# A minibinder against a Rieske protein, change by change

An arginine in a loop of the target sat among five side chains of the starting binder, two of them acidic. The target was a Rieske 2Fe-2S domain-containing protein from Bacteroidota, and its partner was a three-helix minibinder of 70 residues. Every structure and every effect on binding described here was computed, not measured.

Target sequence: MDRRTFIHHGFFACAALMTTSLLNSCASAAPLAATMEGDDLVLAPGAFTAADGTQKSSVVVSNDSLKRPIAVFRDPSGSYHAVLMRCTHRGAELRLTGDRFDCPAHGSAFDAQGAVLKGPASSPLRVLPVREQDGRLRISLKA

Starting binder: NKLKRIIRKVWKKYEDKLIDYWLYTDQEDFDEFLEDVFKKLKKDDDDDDDDDVSEEELDYMYDELYYLIQ

This is the structural model for those sequences.
Amino acid sequence: MDRRTFIHHGFFACAALMTTSLLNSCASAAPLAATMEGDDLVLAPGAFTAADGTQKSSVVVSNDSLKRPIAVFRDPSGSYHAVLMRCTHRGAELRLTGDRFDCPAHGSAFDAQGAVLKGPASSPLRVLPVREQDGRLRISLKA
Amino acid sequence: NKLKRIIRKVWKKYEDKLIDYWLYTDQEDFDEFLEDVFKKLKKDDDDDDDDDVSEEELDYMYDELYYLIQ
């Protein structure tokens, strides 16, 4: 049998919960498809609403024309900002875990505002304006 | 320095394309675009046309281009 978890009945339940927690902590949400309208990305209504009705603090969105996804954050103030997930060192795609971006190419890291936490990148990520229009969020790609 | 002048010429000539390339191309395609354009502009400024773009030059170009595409 599997003894990796040092576990018997009581610890076995804890190990199973810990395994579930590890999977949750390692999982990143699949990107949501967003619609391109001119130079804007438009999010579907309810993009930040989870299946259980709770509000997410961030989502990752994509569109077939973009080679890098965009993270959109809901700030505590109720406003939003977006961050292009393209590393400023050499353009590699970033990964978002919680509120931190990491670059798998050379190990750069950035915070949720795009500020550099760890080099070799030396410049912040591109931050994009988000506005609400007709109940939908719009990300301006060139502003 | 010389690279900074070349980058400013690239920006002046290609600025809308640079923003589009940063948004719509992957890392490899963007590197190729920068290398091709910089080789052409270095050739115009120098008699020596043998130069590949070094990794140090690419790093410098990325740092300057971030500033310009803001």
């Amino acid at each position: 049998m599997d003894r990796r978890t040092f576990i018997h009945h009581g610890f076995f339940a804890c190990a199973a919960l810990m395994t579930t927690s590890l999977l949750n902590s390692c999982a990143s949400a699949a990107p949501l498809a967003a619609t391109m309208e001119g130079d804007d990305l438009v999010l579907a209504p309810g993009a930040f609403t989870a299946a259980d009705g709770t509000q997410k603090s961030s989502v990752v969105v994509s569109n077939d024309s973009l080679k890098r996804p965009i993270a959109v954050f809901r700030d505590p103030s109720g406003s939003y900002h977006a961050v292009l997930m393209r590393c400023t060192h050499r353009g590699a795609e970033l990964r978002l875990t919680g509120d931190r971006f990491d670059c798998p190419a050379h190990g750069s890291a950035f915070d949720a505002q795009g500020a550099v936490l760890k080099g070799p990148a030396s410049s912040p990520l591109r931050v994009l304006p988000v506005r609400e229009q007709d109940g939908r969020l719009r990300i301006s790609l060139k502003a | 320095n010389k690279l900074k002048r070349i980058i400013r010429k690239v920006w002046k000539k290609y600025e809308d394309k640079l923003i589009d390339y940063w948004l719509y191309t992957d890392q490899e395609d963007f590197d190729e675009f920068l290398e091709d354009v910089f080789k052409k502009l270095k050739k115009d400024d120098d008699d020596d046309d043998d130069d590949d773009v070094s990794e140090e030059e690419l790093d410098y170009m990325y740092d300057e281009l971030y500033y310009l595409i803001q």

That arginine, target R90, formed salt bridges with binder E55 and D59 and lay against Q27, L58 and Y62. A second arginine, target R86, hydrogen-bonded to the binder's backbone at W22, T25 and D26, where helix 1 ran into a loop. Binder L23 and Y24 rested on target L141 and L66, respectively, while helix 3 extended past target S122, S123 and P124 to R126.

## Design 1: F30K/Y62H/Y66W

With F30K/Y62H/Y66W, the predicted interface was far worse than that of the starting binder. In helix 3, Y62 had lain against target H89 and R90, while Y66 had covered target T88, S123 and P124 and hydrogen-bonded to the P124 backbone. F30, in helix 2, had only grazed target R86. The new design could not be placed reliably, and no single change could be blamed.

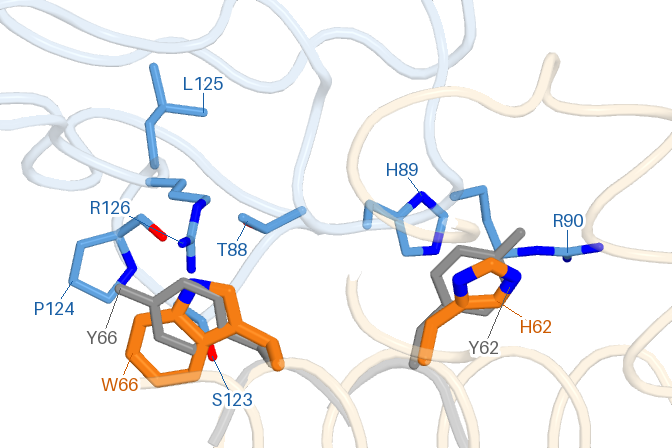
Y62H and Y66W are overlaid on the earlier pose near target T88, H89, R90 and P124, with old side chains gray, new ones orange and target residues blue. Throughout, dashed lines are the polar contacts of just the one model drawn; a bond that most other predictions lack is treated as absent in the text.

## Design 2: D20Q/T25W/D26W

After D20Q/T25W/D26W, modelled binding moved downward. Binder D20, in helix 1, had formed a salt bridge with target K142. The loop residues T25 and D26 had offered their backbone to target R86, and D26 had also touched target K67. Two tryptophans may have crowded this short loop, but there was no dependable pose to check.

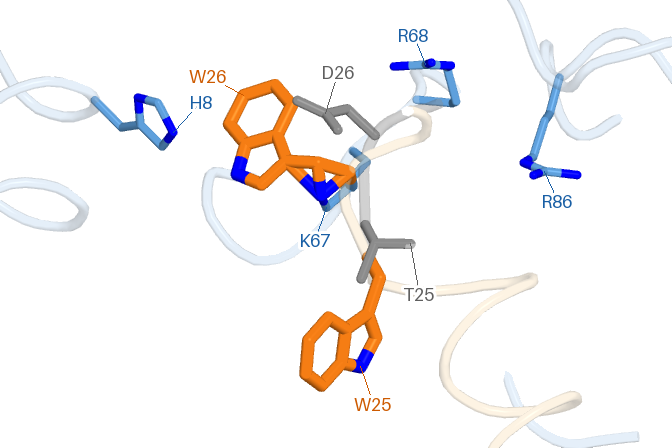
T25W and D26W appear with target K67, R68 and R86.

## Design 3: E55W

Grafting E55W onto the starting binder loosened its predicted grip. This helix 3 glutamate had supplied one of the two salt bridges to target R90. The position of the tryptophan was uncertain, but the loss of a negative charge beside the arginine was a plausible cause.

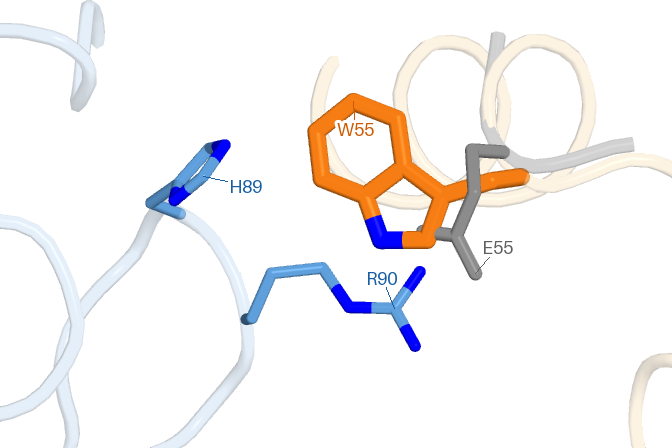
E55W is shown with target H89 and R90.

## Design 4: I19D

I19D was predicted to bind about as well as the starting binder. The isoleucine, in helix 1, had leaned on target K142, whereas the aspartate only brushed target R126. Binder W22 also lost its contact with target G91, L23 its contact with target K142, and I69 its backbone hydrogen bond to target R126. These contacts apparently mattered little, and the change was not kept.

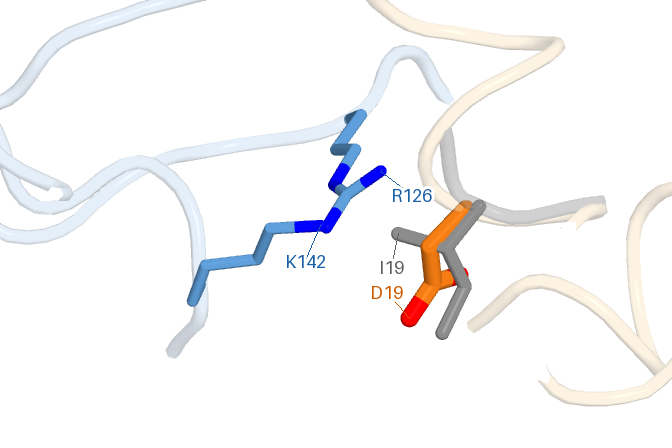
I19D is drawn with target R126 and K142.

## Design 5: D26Y

When the binder took on D26Y, the computed result was a loss of binding. The loop aspartate had rested against target K67 and bonded through its backbone to target R86. No trustworthy pose emerged for tyrosine. A small acidic residue probably suited these positively charged neighbors better than a neutral ring, and the starting binder remained the best design so far.

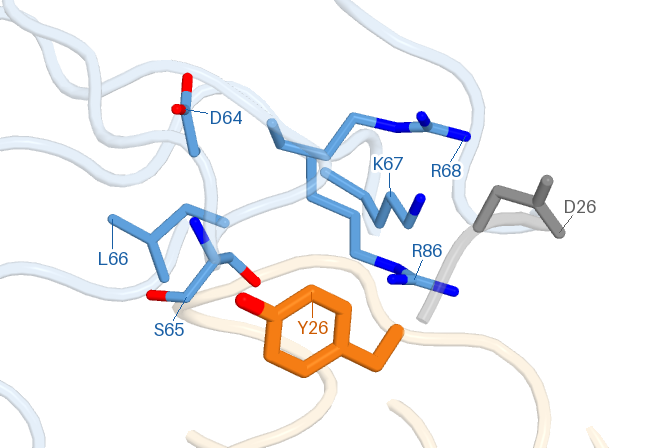
D26Y is overlaid on the earlier pose beside target K67, R68 and R86.

## Design 6: W22M

The predicted interface with W22M was better than that of the starting binder. Near the end of helix 1, tryptophan had pressed against target R86, T88 and G91. Methionine kept the backbone hydrogen bond to R86 and lay against R86 and R126.

Next door, binder L23 gained contacts with target L66 and L84 and a backbone-to-backbone hydrogen bond with target K67, although binder T25 lost its bond to R86. A slimmer, flexible side chain may have let its neighbor settle more closely. W22M was carried forward.

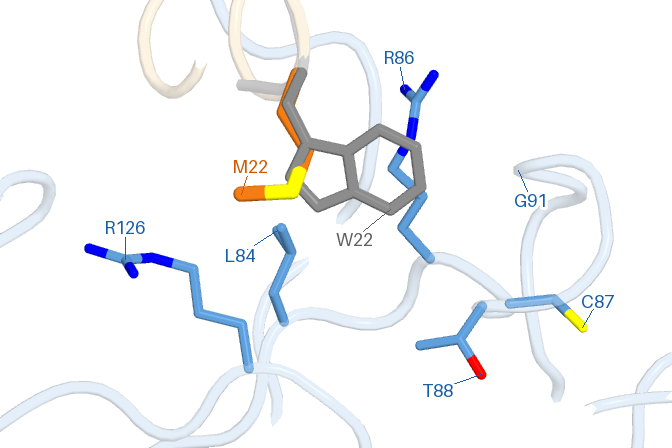
W22M appears among target L84, R86, T88, G91 and R126.

## Design 7: Q27Y

Q27Y lowered modelled binding relative to the W22M design. From helix 2, the glutamine had hydrogen-bonded to target R86 and the backbone of R90, and had touched G91. An amide can donate and accept hydrogen bonds within a small space, an arrangement that tyrosine probably could not copy. Its own contacts could not be assigned with confidence.

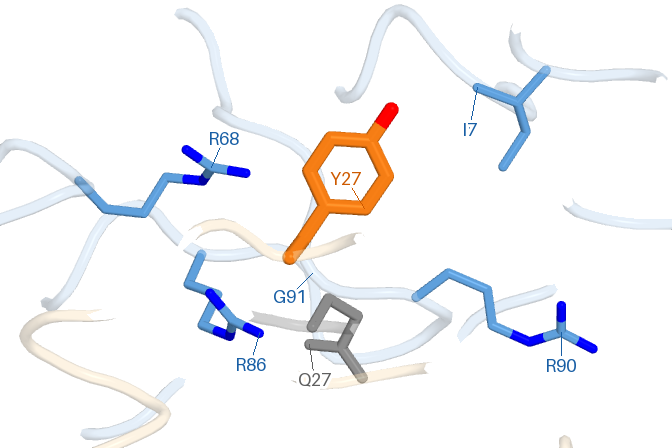
Q27Y is shown with target R68, R86, R90 and G91.

## Design 8: T25A

Adding T25A to the best design so far improved its predicted grip. The loop threonine had been only lightly touching target K67 and R86, and with alanine the backbone hydrogen bond to R86 returned. Removing a branched side chain may have eased the loop into position.

Elsewhere, binder D63 gained a hydrogen bond to target S123, and I69 traded its backbone bond to target R126 for packing. Binder Q27 left target G91, and Y66 lost a hydrogen bond to target R86. T25A was kept alongside W22M.

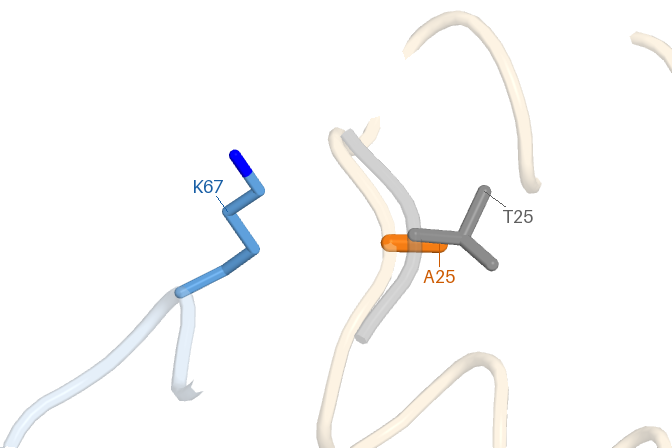
T25A is drawn beside target K67.

## Design 9: D63Q

D63Q was, by prediction, about level with the best design so far. In helix 3, the aspartate side chain had hydrogen-bonded to target S122 and S123. Glutamine kept the S122 bond, and the binder's backbone still bonded to S123. The serines evidently did not require a charged partner, but the change was not adopted in this step.

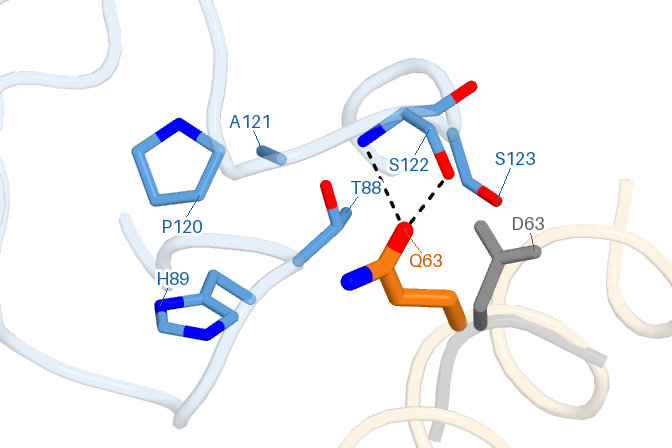
D63Q appears with target T88, H89, S122 and S123.

## Design 10: I69T

Giving the binder I69T led to a predicted loss of binding. Near the end of helix 3, isoleucine had packed against target R126, while threonine made a backbone hydrogen bond to it instead. New contacts from binder I19 to target K142 and from Y66 to target R86 did not compensate. Arginine has a nonpolar stalk, and covering it may have been worth more than the hydrogen bond.

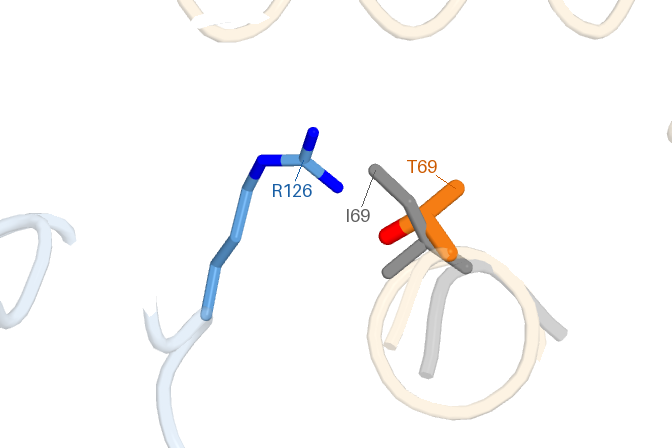
I69T is shown beside target R126.

## Design 11: Y62N

With Y62N, the computed interface was far worse than that of the best design so far. In that design, the helix 3 tyrosine had only skimmed target T88 and H89. Asparagine skimmed these and R90, while binder Y66 gained packing and a hydrogen bond with target R86. The contacts did not explain so large a drop. The ring may have supported the binder's own structure, and asparagine is also a poor helix former.

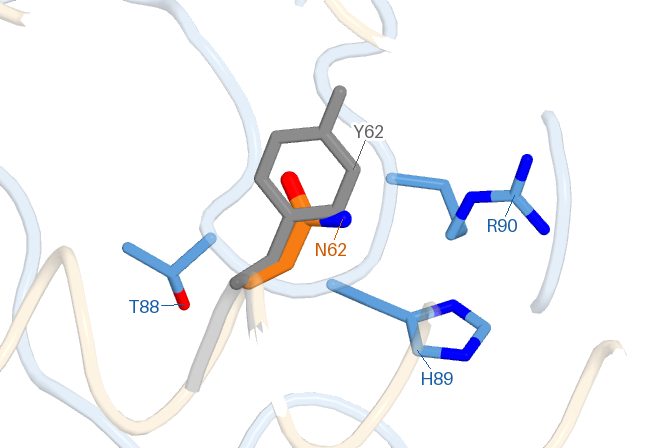
Y62N is drawn with target T88, H89 and R90.

## Design 12: V10I/D20N/D63Q

After V10I/D20N/D63Q, modelled binding moved upward. Position 10, in helix 1, had no lasting target contact before or after. D20N replaced the salt bridge to target K142 with a hydrogen bond, and Q63 again held target S122 by its side chain and S123 by its backbone.

D63Q alone had made no clear difference, so the gain presumably involved the other changes or the combination. Removing two charges from a very acidic binder may have helped, as may altered internal packing. All three changes joined W22M/T25A.

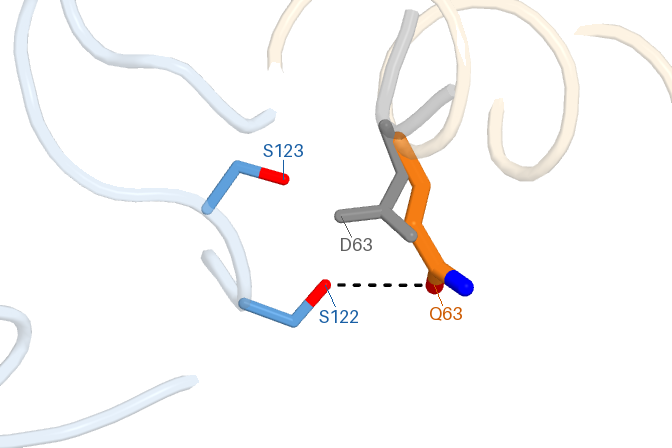
D63Q is shown with target S122 and S123.

## Design 13: E35R

Grafting E35R onto the best design so far weakened its predicted hold. The helix 2 glutamate had made no persistent contact with the target, but arginine brought a positive charge near target R90. Repulsion was the likely cost, even from a position outside the original contact surface.

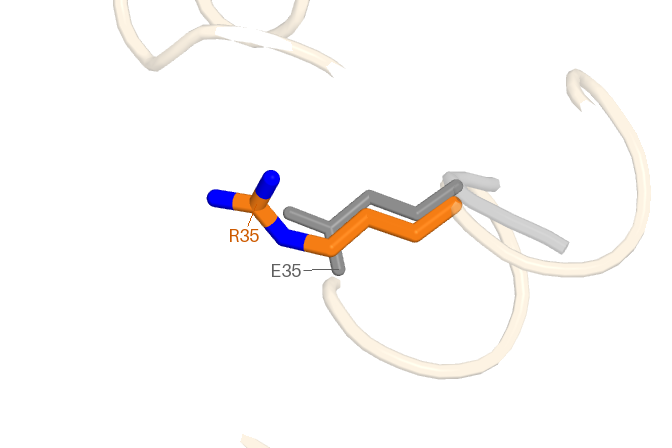
E35R is shown with no target residue near enough to draw.

## Design 14: D45E

D45E was predicted to be essentially indistinguishable from the best design so far. Neither residue at this helix 2 position engaged the target steadily, and the charge stayed the same, so the extra methylene probably had little to affect. D45 was retained.

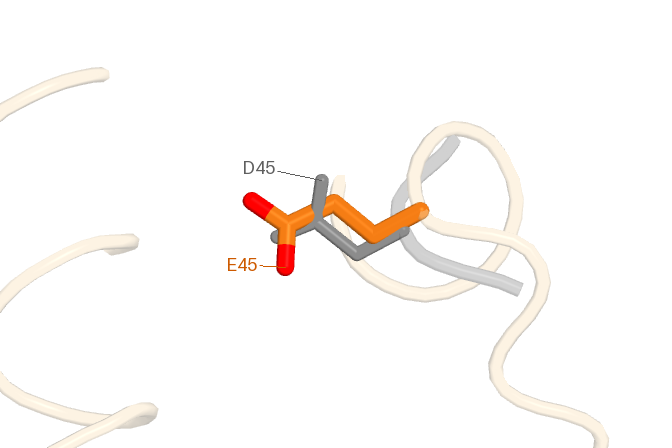
D45E appears with no target residue within drawing range.

## Design 15: Y62R

When the binder took on Y62R, the result was a large predicted loss of binding. In the best design so far, Y62 lay against target R90. Arginine hydrogen-bonded to the backbone of target H89 but put a like charge beside R90.

Binder L58 lost its contact with R90, and Y21 and A25 lost their backbone bonds to target R86. Gains between binder M22 and target R126, Y66 and target R86, and Q70 and target L125 did not offset this. Repulsion probably contributed, but neutral asparagine had also fared badly, which suggested a need for the tyrosine itself.

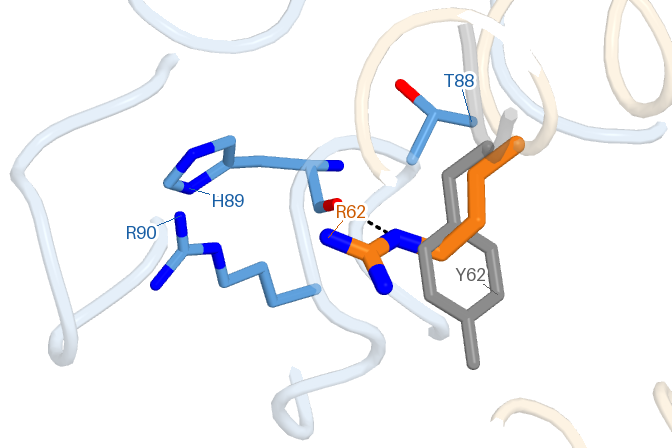
Y62R is drawn with target T88, H89 and R90.

## Design 16: A25L

The modelled interface with A25L was far worse than that of the best design so far. Leucine kept the loop's backbone hydrogen bond to target R86, but binder Y21 lost its own, while Y66 gained a bond to the same arginine. Since alanine had also outperformed threonine, the loop seemed to need a small side chain here.

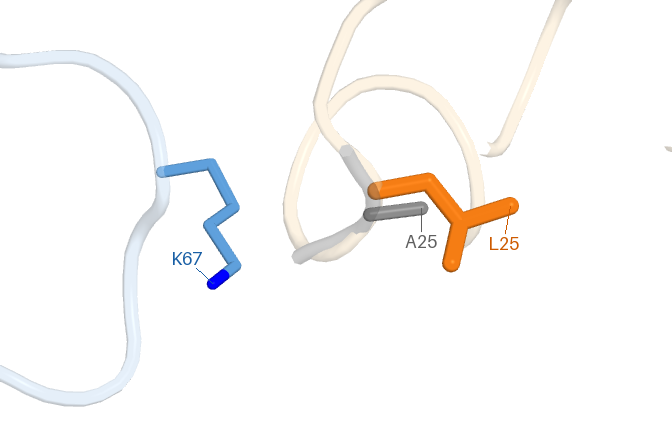
A25L appears beside target K67.

## Design 17: M22Y

After M22Y, computed binding fell sharply. Methionine had bonded through its backbone to target R86, whereas tyrosine packed against target L84, R86 and R126, and binder I19 gained contact with target K142. However, the backbone bonds from binder positions 21 and 22 to R86 disappeared, and L23 lost both its contact with target L66 and its backbone bond with K67. Like tryptophan before it, the ring seemed to keep the end of helix 1 from seating closely.

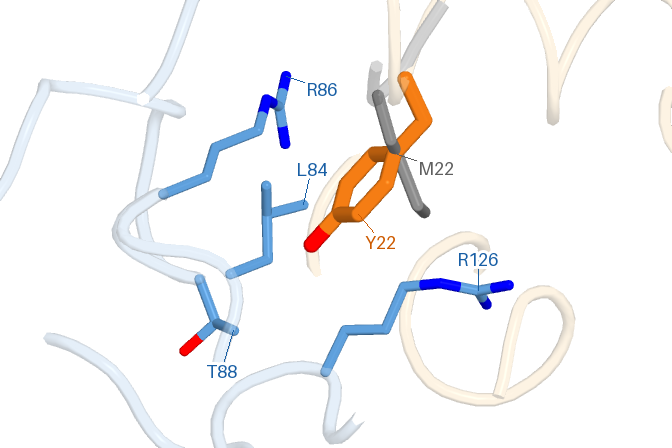
M22Y is shown among target L84, R86, T88 and R126.

## The final design: V10I/D20N/W22M/T25A/D63Q

Design 12 was the best overall. It was predicted to bind far better than the starting binder, with moderate confidence in the modelled interface.

Final binder: NKLKRIIRKIWKKYEDKLINYMLYADQEDFDEFLEDVFKKLKKDDDDDDDDDVSEEELDYMYQELYYLIQ

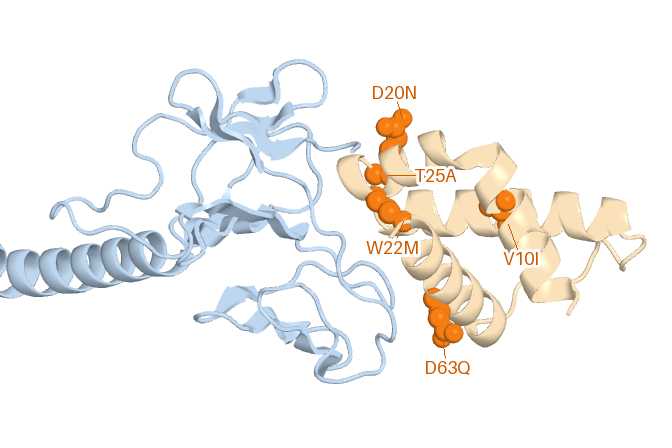
The final complex shows the target in pale blue and the binder in pale orange, with side chains that differ from the start as orange spheres.

## What this target wanted from a binder

The predictions favored a binder built around two target arginines. Target R86 took hydrogen bonds from the backbone of binder Y21, M22 and A25 and from the Q27 amide. That arrangement did best with flexible methionine at 22, small alanine at 25 and acidic D26 facing target K67. Beside it, hydrophobic L23 rested on target L66, L84 and L141.

Target R90 was best served by acids at binder positions 55 and 59, with leucine at 58 and tyrosine at 62 alongside. At the edges, the predictions preferred nonpolar isoleucine at 69 against target R126, and accepted neutral amides at 20 and 63 opposite target K142 and S122.

They disfavored aromatic rings at binder positions 22, 26 and 27, bulk at 25, loss of the acid at 55 or the tyrosine at 62, and positive charge near target R90. Extra side-chain contacts did not improve predicted binding when they came at the expense of the backbone bonds around target R86 without seating L23 more closely.